Scientist: The target is General stress protein 13 from Spiroplasma: MYDKNNKIIVKITNITPYGAFCRAERADGLIHISEVSDYFVKDIKDFFDIGDEIEVDVLDFNIVRKHLKLSYKNCHPELLKNDDKEIQEIKTAFQNLNKKQNKTDNIENINKINENE

The starting nanobody, numbered sequentially rather than by an antibody scheme, is: EVQLVESGGGLVEAGGSLRLSCVASGLFSDLRIMAWFRQVPGQEREFVSHIYWKVGPAYYADSVKGRFTISRDNAKNAMYLQMNELKPDDTAVYYCAAVQRNAARFTSPENYDFWGQGTQVTVSS

Predicted structure:
Amino acid sequence: MYDKNNKIIVKITNITPYGAFCRAERADGLIHISEVSDYFVKDIKDFFDIGDEIEVDVLDFNIVRKHLKLSYKNCHPELLKNDDKEIQEIKTAFQNLNKKQNKTDNIENINKINENE
Amino acid sequence: EVQLVESGGGLVEAGGSLRLSCVASGLFSDLRIMAWFRQVPGQEREFVSHIYWKVGPAYYADSVKGRFTISRDNAKNAMYLQMNELKPDDTAVYYCAAVQRNAARFTSPENYDFWGQGTQVTVSS
């Protein structure tokens, strides 16, 4: 349902200094402040308000707790520094090819490399 | 509410440059994203570029990347599009757009609440 590297729409439910809480159709989630932008984030409210419906990338989904770890910056290459931007562009290209071929395995391997940073 | 006025369009030879301006008035302190779109008659509006109004980063359509530069001057409530190495395919009416909240898909015209009247750019071969 919420596979890693899928892009989903979520609704912002609360904003704290360390992240933005979100609601998806069947799960709650968090966009940690480090996943808002690779550049300095003075205030998360410069990016979101409560009630905004935004596109995010799934970093992880805990099936038991139904809790998502989410990334805003991965959907917005302008918010990524050069190395992360290139990695995300590669992941997006593989995801598009896999959707045409109904495969996602290559995307998961690239994501594991990106997450070790 | 927010009113947008474009200027700077005109006729230019292929390879030339133009600079478009968009001046915002009204409740501009709440703007999140401003964008440029363009439209050829009989086609849907095409995304060109957007900029996060408060924080600054910009994004470009692949067709204009490296040739166009979006910028902003928050003190003047103005957004600019510097268009270099213009091609006949860049011929269109260029629209300024804005939204006060983050939108799900910045490249989709339906996510923008405020629009200018457009400025014609014509690139001759």
């Amino acid at each position: 349902m919420y596979d890693k590297n899928n892009k989903i729409i979520v609704k912002i439910t609360n904003i704290t200094p360390y992240g933005a809480f979100c609601r998806a159709e069947r799960a709650d989630g968090l966009i940690h402040i480090s996943e808002v932008s690779d550049y300095f984030v003075k205030d998360i409210k410069d990016f979101f308000d409560i009630g905004d419906e935004i596109e995010v990338d799934v970093l992880d989904f805990n099936i038991v707790r139904k809790h998502l770890k989410l990334s805003y910056k991965n959907c917005h290459p302008e918010l990524l520094k050069n190395d992360d931007k290139e990695i995300q562009e590669i992941k997006t290209a593989f995801q598009n090819l896999n959707k045409k071929q109904n495969k996602t395995d290559n995307i998961e391997n690239i994501n594991k490399i990106n997450e070790n940073e | 509410e927010v009113q947008l006025v474009e200027s700077g369009g005109g006729l230019v030879e292929a390879g030339g440059s133009l600079r478009l301006s968009c001046v915002a008035s009204g409740l501009f302190s709440d703007l999140r994203i401003m964008a440029w779109f363009r439209q050829v008659p009989g086609q849907e509006r095409e995304f060109v570029s957007h900029i996060y109004w408060k924080v600054g980063p910009a994004y470009y359509a692949d067709s204009v990347k490296g040739r166009f530069t979006i910028s902003r001057d928050n003190a003047k409530n103005a957004m600019y599009l510097q268009m270099n190495e213009l091609k006949p395919d860049d011929t269109a009416v260029y629209y300024c757009a804005a939204v006060q909240r983050n939108a799900a898909r910045f490249t989709s015209p339906e996510n923008y609440d405020f629009w200018g009247q457009g400025t014609q750019v014509t690139v001759s071969s």

Colleague: Every structure and outcome here is a computed prediction, plausible but unmeasured.

Scientist: What does Tyr52→Lys do in the binder's CDR2?

Colleague: It underperforms the starting design, our reference, in silico. The tyrosine lies against target Phe47, Tyr72, Glu78 and Leu79 and hydrogen-bonds to Tyr72 and His76. With lysine, the binder cannot be placed reliably. A flexible, charged chain probably makes a poor substitute for a ring on this partly hydrophobic patch.

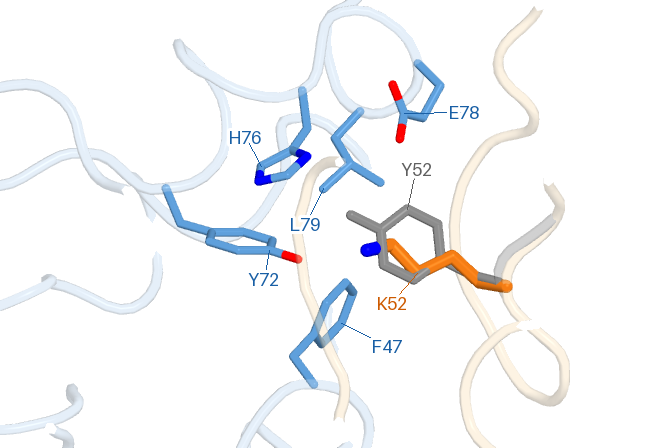
Tyr52→Lys overlaid on the reference pose, with the old side chain gray, the new one orange, and target Phe47, Tyr72, His76, Glu78 and Leu79 blue. Dashes in these pictures mark polar contacts in a single prediction; a bond that most other predictions lack is treated as absent in the text.

Scientist: And Val55→Gly, in the same loop?

Colleague: It performs about level with the reference and is not kept. Valine's contacts with target Asp46 and Phe47 disappear, as does binder Tyr52's hydrogen bond to target His76. Binder Arg32 and Arg101 gain salt bridges to target Asp52, which may compensate.

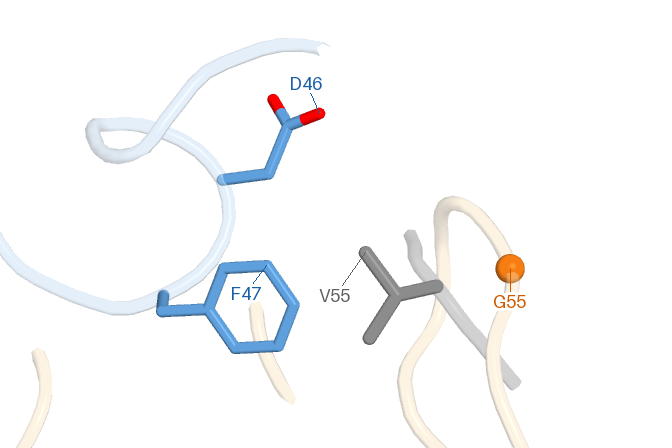
Val55→Gly beside target Asp46 and Phe47.

Scientist: How does Tyr52→Pro fare?

Colleague: Proline underperforms in silico, and no dependable complex emerges. It cannot reproduce the ring's reach toward target Phe47 and Leu79, and its constrained backbone may also distort CDR2.

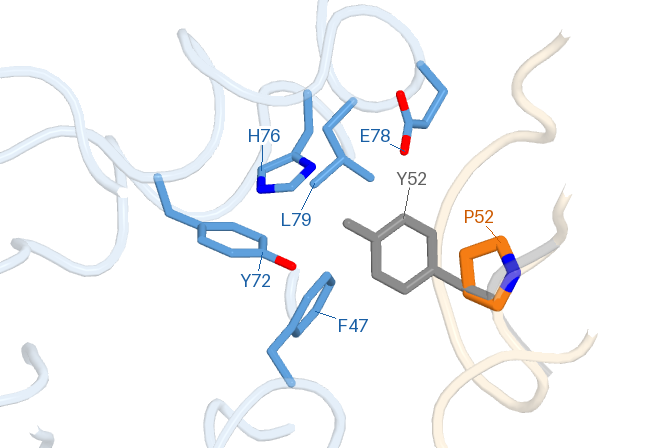
Tyr52→Pro overlaid on the reference pose, near target Phe47, Tyr72 and Leu79.

Scientist: What about Pro57→Arg, also in CDR2?

Colleague: The prediction is roughly a tie, so proline stays. Arginine retains contact with target Glu78 and Leu79, reaches Tyr39, and hydrogen-bonds to Tyr39 and the Glu78 backbone. Further contacts appear elsewhere, including a backbone hydrogen bond between binder Ala104 and target Glu53. Why these additions bring no advantage is unclear.

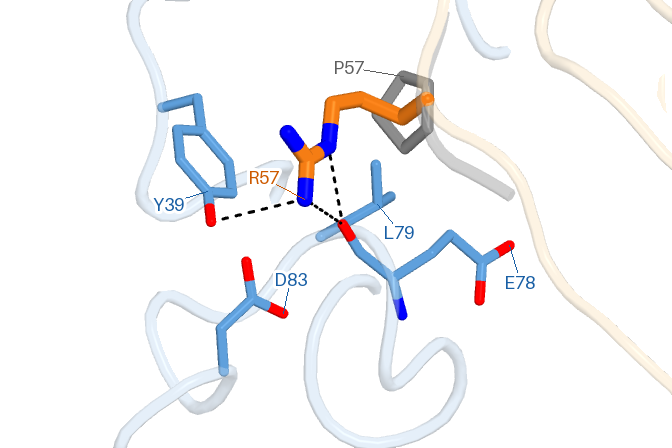
Pro57→Arg with target Tyr39, Glu78, Leu79 and Asp83.

Scientist: What happens with Tyr52→Leu?

Colleague: In silico, it underperforms the reference. Leucine is hydrophobic, yet the binder's placement becomes uncertain. That suggests the patch around target Phe47 and Tyr72 needs a broad, flat surface as well as nonpolar character.

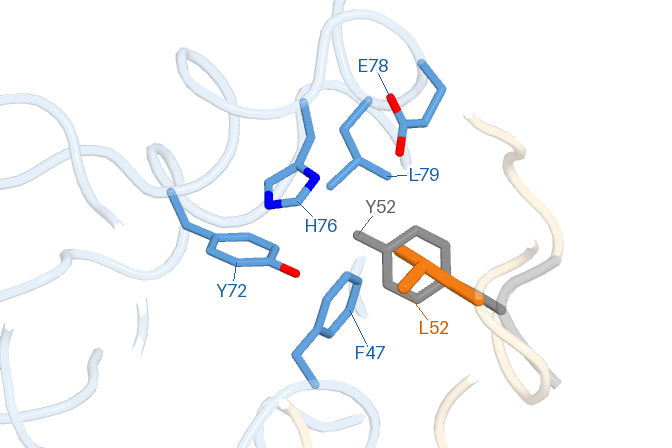
Tyr52→Leu among target Phe47, Tyr72, His76, Glu78 and Leu79.

Scientist: And Tyr52→Asp?

Colleague: This also underperforms in silico, with no trustworthy binding geometry. Aspartate removes the ring and would put a negative charge near target Glu78, both plausible costs.

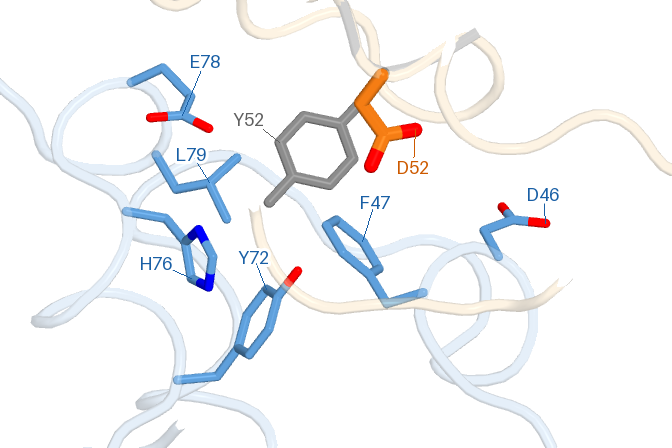
Tyr52→Asp overlaid on the reference pose, near target Phe47, Tyr72 and Glu78.

Scientist: What does Tyr52→Trp do?

Colleague: It outperforms the reference by a wide margin in silico and replaces it. Tryptophan still rests against target Phe47, Tyr72, Glu78 and Leu79, but hydrogen-bonds to Glu78, while binder His50 loses its bond to that residue. Binder Arg32 switches its salt bridge from target Asp49 to Asp52, and binder Arg101 joins it there. The larger ring probably covers the patch more fully.

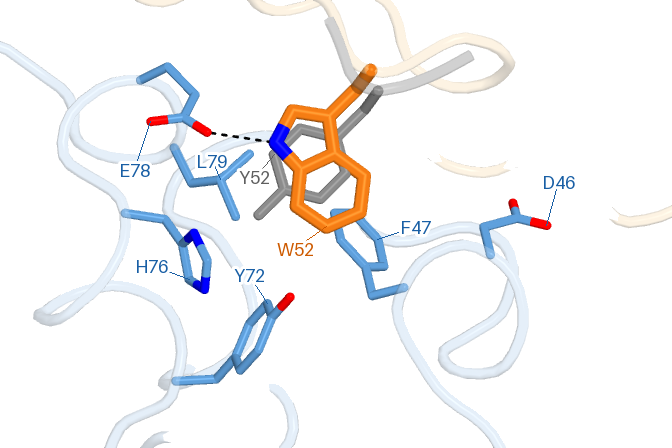
Tyr52→Trp among target Phe47, Tyr72, Glu78 and Leu79.

Scientist: The next round combines Pro57→Asp with Ala104→Lys and Arg105→Tyr in CDR3. What follows?

Colleague: The trio heavily underperforms the Trp52 reference in silico, and its docking is unresolved. Binder Arg105 can no longer form its salt bridge to target Glu55, aspartate would sit near target Glu78, and lysine adds bulk where alanine just grazes target Ile9 and Glu55. Any of these could contribute.

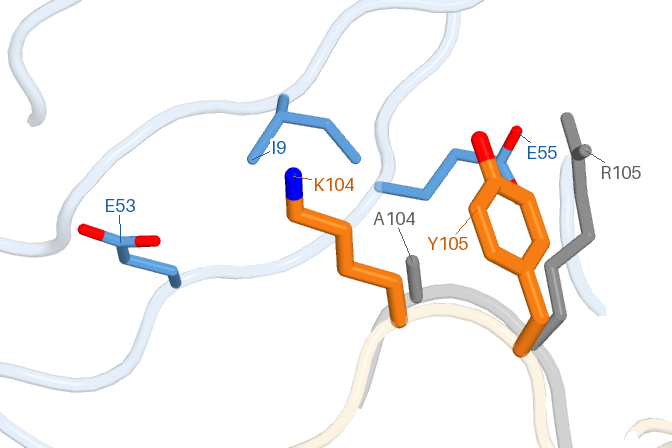
Arg105→Tyr and Ala104→Lys overlaid on the reference pose, near target Ile9, Glu53 and Glu55.

Scientist: How about Arg32→Ser in CDR1?

Colleague: Serine underperforms by a large margin in silico. Arginine lies along target Phe47 and Phe48, hydrogen-bonds to the Phe47 backbone and pairs with Asp52. Serine holds no lasting contact, and the binder shifts. It is probably too short to reach this surface.

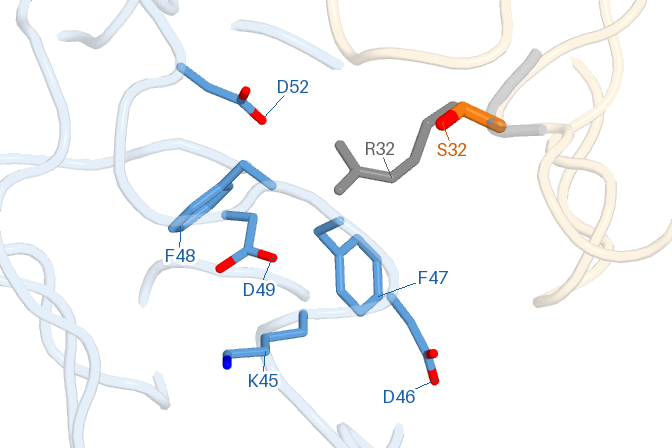
Arg32→Ser with target Phe47, Phe48, Asp49 and Asp52.

Scientist: What about Lys54→His and Val55→Phe in CDR2, with Asn102→Ile in CDR3?

Colleague: Together they underperform severely in silico, leaving no reliable arrangement to inspect. In the reference, binder Lys54 forms a salt bridge with target Asp46, and binder Asn102 hydrogen-bonds to target Tyr72 and the Phe47 backbone. Histidine is mostly neutral, isoleucine's side chain cannot hydrogen-bond, and phenylalanine may crowd valine's spot. Their effects cannot be separated.

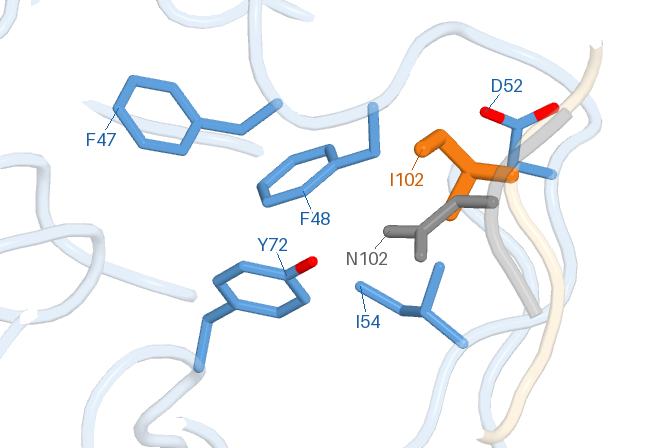
Asn102→Ile near target Phe47, Asp52, Ile54 and Tyr72.

Scientist: And Trp52→Tyr, with Asn102→Gly and Phe106→Tyr in CDR3?

Colleague: This set outperforms the reference in silico, and all three substitutions carry forward. Binder Tyr52 regains its hydrogen bonds to target Tyr72 and His76. Glycine gives up asparagine's contacts but bonds through its backbone to target Asp52, which loses its salt bridge with binder Arg101. Binder Tyr106 leans on target His76 as phenylalanine does. Since tryptophan beats tyrosine as a single substitution, the gain plausibly comes from CDR3, though neither change there is isolated.

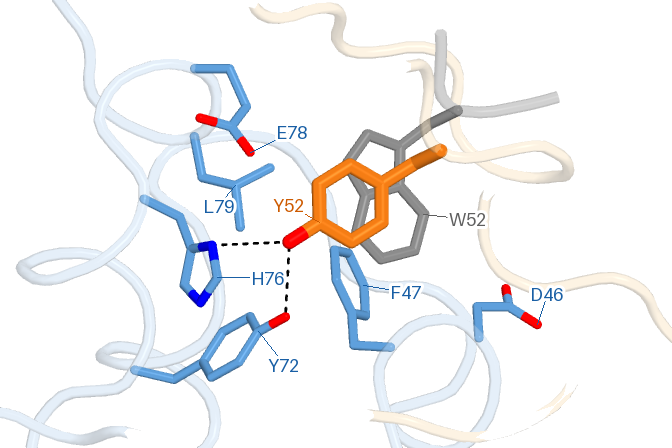
Trp52→Tyr among target Phe47, Tyr72, His76, Glu78 and Leu79.

Scientist: From there, what do Val55→Ile, Arg101→Asn and Tyr106→Phe do?

Colleague: In silico they greatly underperform the new reference. Isoleucine still meets target Asp46 and Phe47, asparagine in CDR3 skims Asp52 as arginine does, and phenylalanine stays against His76. Binder Tyr52 loses contact with target Phe47, while binder His50 gains a bond to target Glu78. Such modest changes hardly explain the drop.

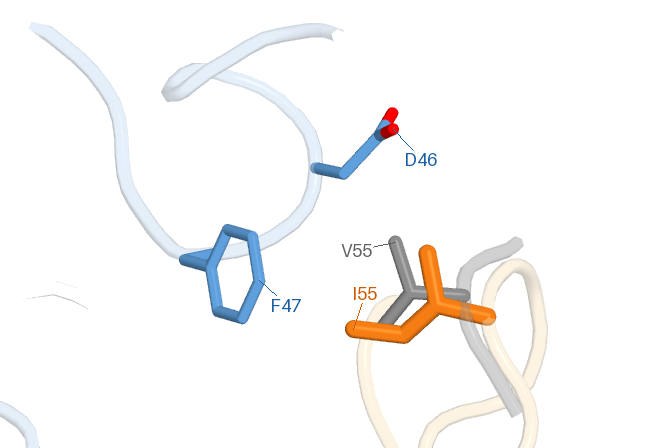
Val55→Ile beside target Asp46 and Phe47.

Scientist: How do Val55→Thr, Ala58→Ser and Arg105→Glu fare?

Colleague: They underperform sharply in silico. In CDR2, threonine preserves valine's contacts, and serine, like alanine, only brushes target Glu78. The clearest difference is the lost salt bridge to target Glu55, which now faces another acid. Charge repulsion is a likely cause, though it is not tested alone.

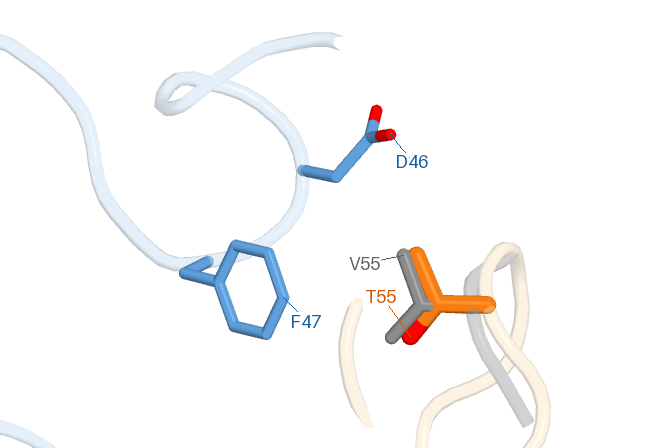
Val55→Thr next to target Asp46 and Phe47.

Scientist: What about Ala104→Ser by itself?

Colleague: That variant strongly underperforms in silico. Alanine makes a backbone-to-backbone hydrogen bond with target Glu53. Serine loses it and has only glancing contact with target Ile9, Glu53, Ile54 and Glu55. Even an added hydroxyl may keep CDR3 from settling against this strand.

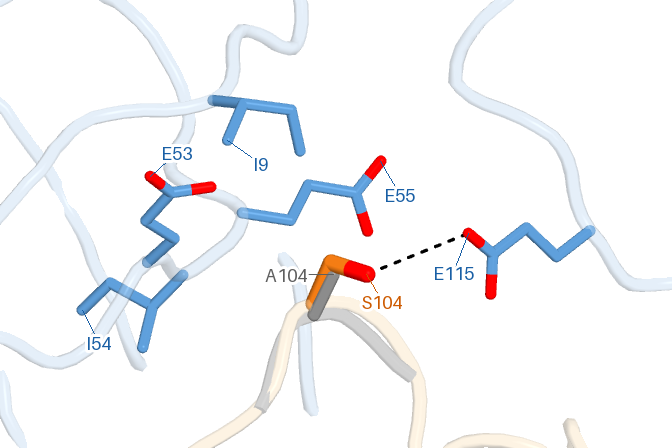
Ala104→Ser with target Ile9, Glu53, Ile54 and Glu55.

Scientist: And the round with Val55→Thr, Gly102→Met and Arg105→Asn?

Colleague: It underperforms by a long way in silico, without a credible bound structure. Methionine may crowd the place where glycine's backbone bonds to target Asp52, and neutral asparagine cannot form the salt bridge to target Glu55. No single substitution can be blamed.

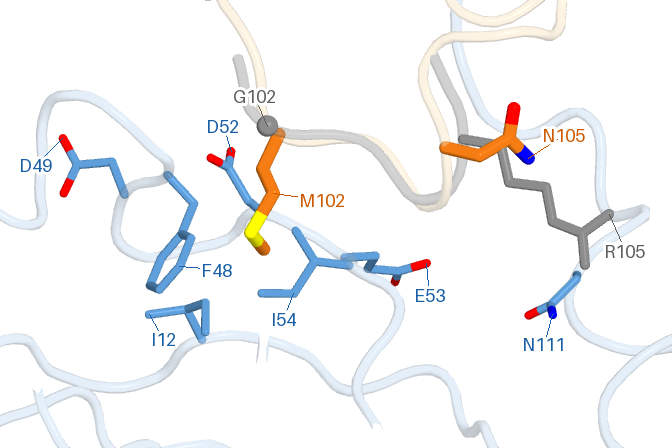
Gly102→Met and Arg105→Asn overlaid on the reference pose, near target Phe48, Asp52, Glu53 and Ile54.

Scientist: What does Pro57→Glu do?

Colleague: Glutamate underperforms the reference in silico. It keeps contact with target Leu79 and reaches Tyr39 but leaves Glu78, although binder His50 gains a hydrogen bond there. Given that arginine is tolerated in an earlier round, negative charge beside target Glu78 seems a likelier problem than losing proline.

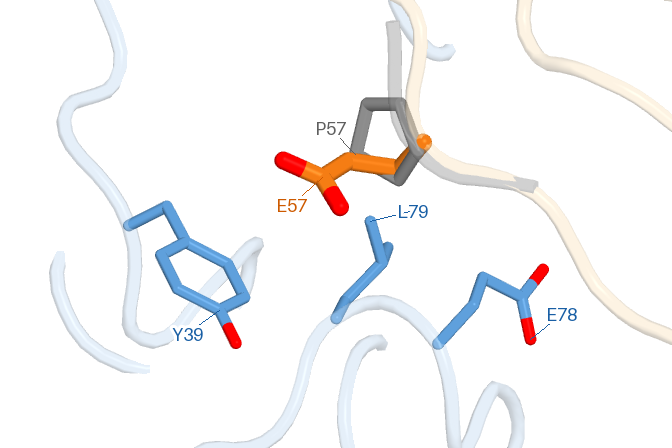
Pro57→Glu with target Tyr39, Glu78 and Leu79.

Scientist: How about Arg32→Glu, His50→Lys and Gly102→Ser, one in each CDR?

Colleague: The combination underperforms drastically in silico, and its position on the target is uncertain. Glutamate would bring negative charge toward target Asp46, Asp49 and Asp52, while serine could disturb glycine's backbone bond. Binder His50 has only marginal contact with target Glu78 in the reference, but lysine's share is unknown.

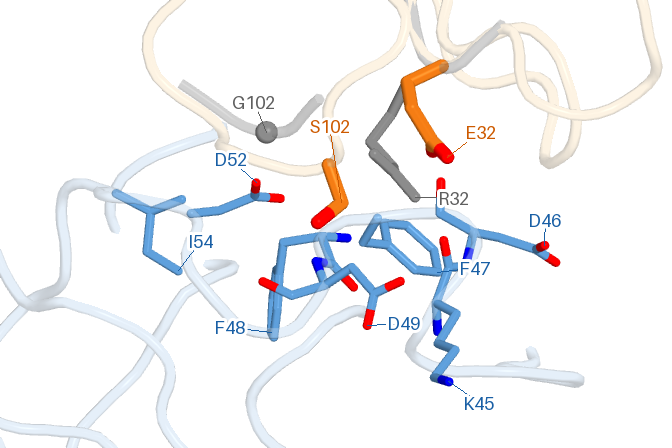
Arg32→Glu and Gly102→Ser overlaid on the reference pose, near target Lys45, Phe47, Phe48 and Asp52.

Scientist: And Arg32→Lys?

Colleague: Lysine outperforms arginine in silico and is kept. Both hydrogen-bond to the backbone of target Lys45 and lie against Phe47 and Phe48. A long, positive side chain appears to suit this site, but the contacts do not explain the preference for lysine.

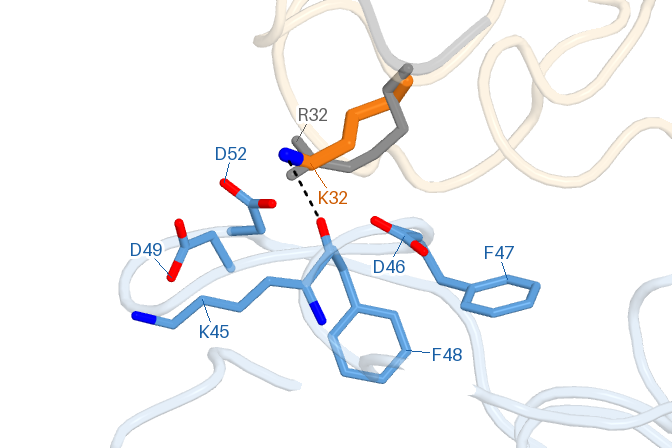
Arg32→Lys with target Lys45, Phe47, Phe48 and Asp52.

Scientist: Which design is best overall?

Colleague: The one carrying Arg32→Lys, Asn102→Gly and Phe106→Tyr, with tyrosine restored at binder position 52. It far outperforms the start in silico, and its interface is predicted with confidence.

Its sequence is: EVQLVESGGGLVEAGGSLRLSCVASGLFSDLKIMAWFRQVPGQEREFVSHIYWKVGPAYYADSVKGRFTISRDNAKNAMYLQMNELKPDDTAVYYCAAVQRGAARYTSPENYDFWGQGTQVTVSS

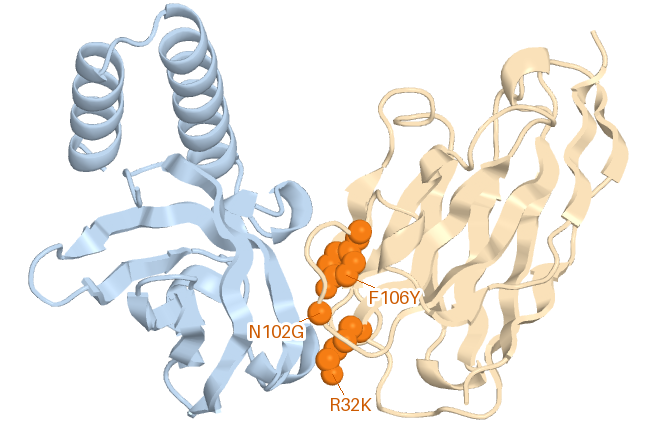
The final complex, with the target pale blue, the binder pale orange and side chains that differ from the start as orange spheres.

Scientist: So what does this target want from a binder?

Colleague: The predictions favor an aromatic ring, tyrosine or tryptophan, at binder position 52, against target Phe47, Tyr72, Glu78 and Leu79. At binder position 32 they favor a long, positive side chain, preferably lysine, across target Phe47 and Phe48.

In CDR3, small residues seem to let the backbone approach the target's strand: binder Gly102 bonds to target Asp52, and binder Ala104 to target Glu53. Binder Arg105 pairs with target Glu55, and binder Tyr106 covers target His76. Of those four positions, only 104 is tested alone. Binder His50, Lys54, Val55, Pro57 and Tyr59 complete the interface, with glycine tolerated at 55 and arginine at 57 in the starting design.

The predictions disfavor nonaromatic residues at binder position 52, serine at 32 or 104, and probably bulk at 102 or 104. They also argue against acids facing this acidic surface, directly at binder position 57 and more tentatively at 32 and 105.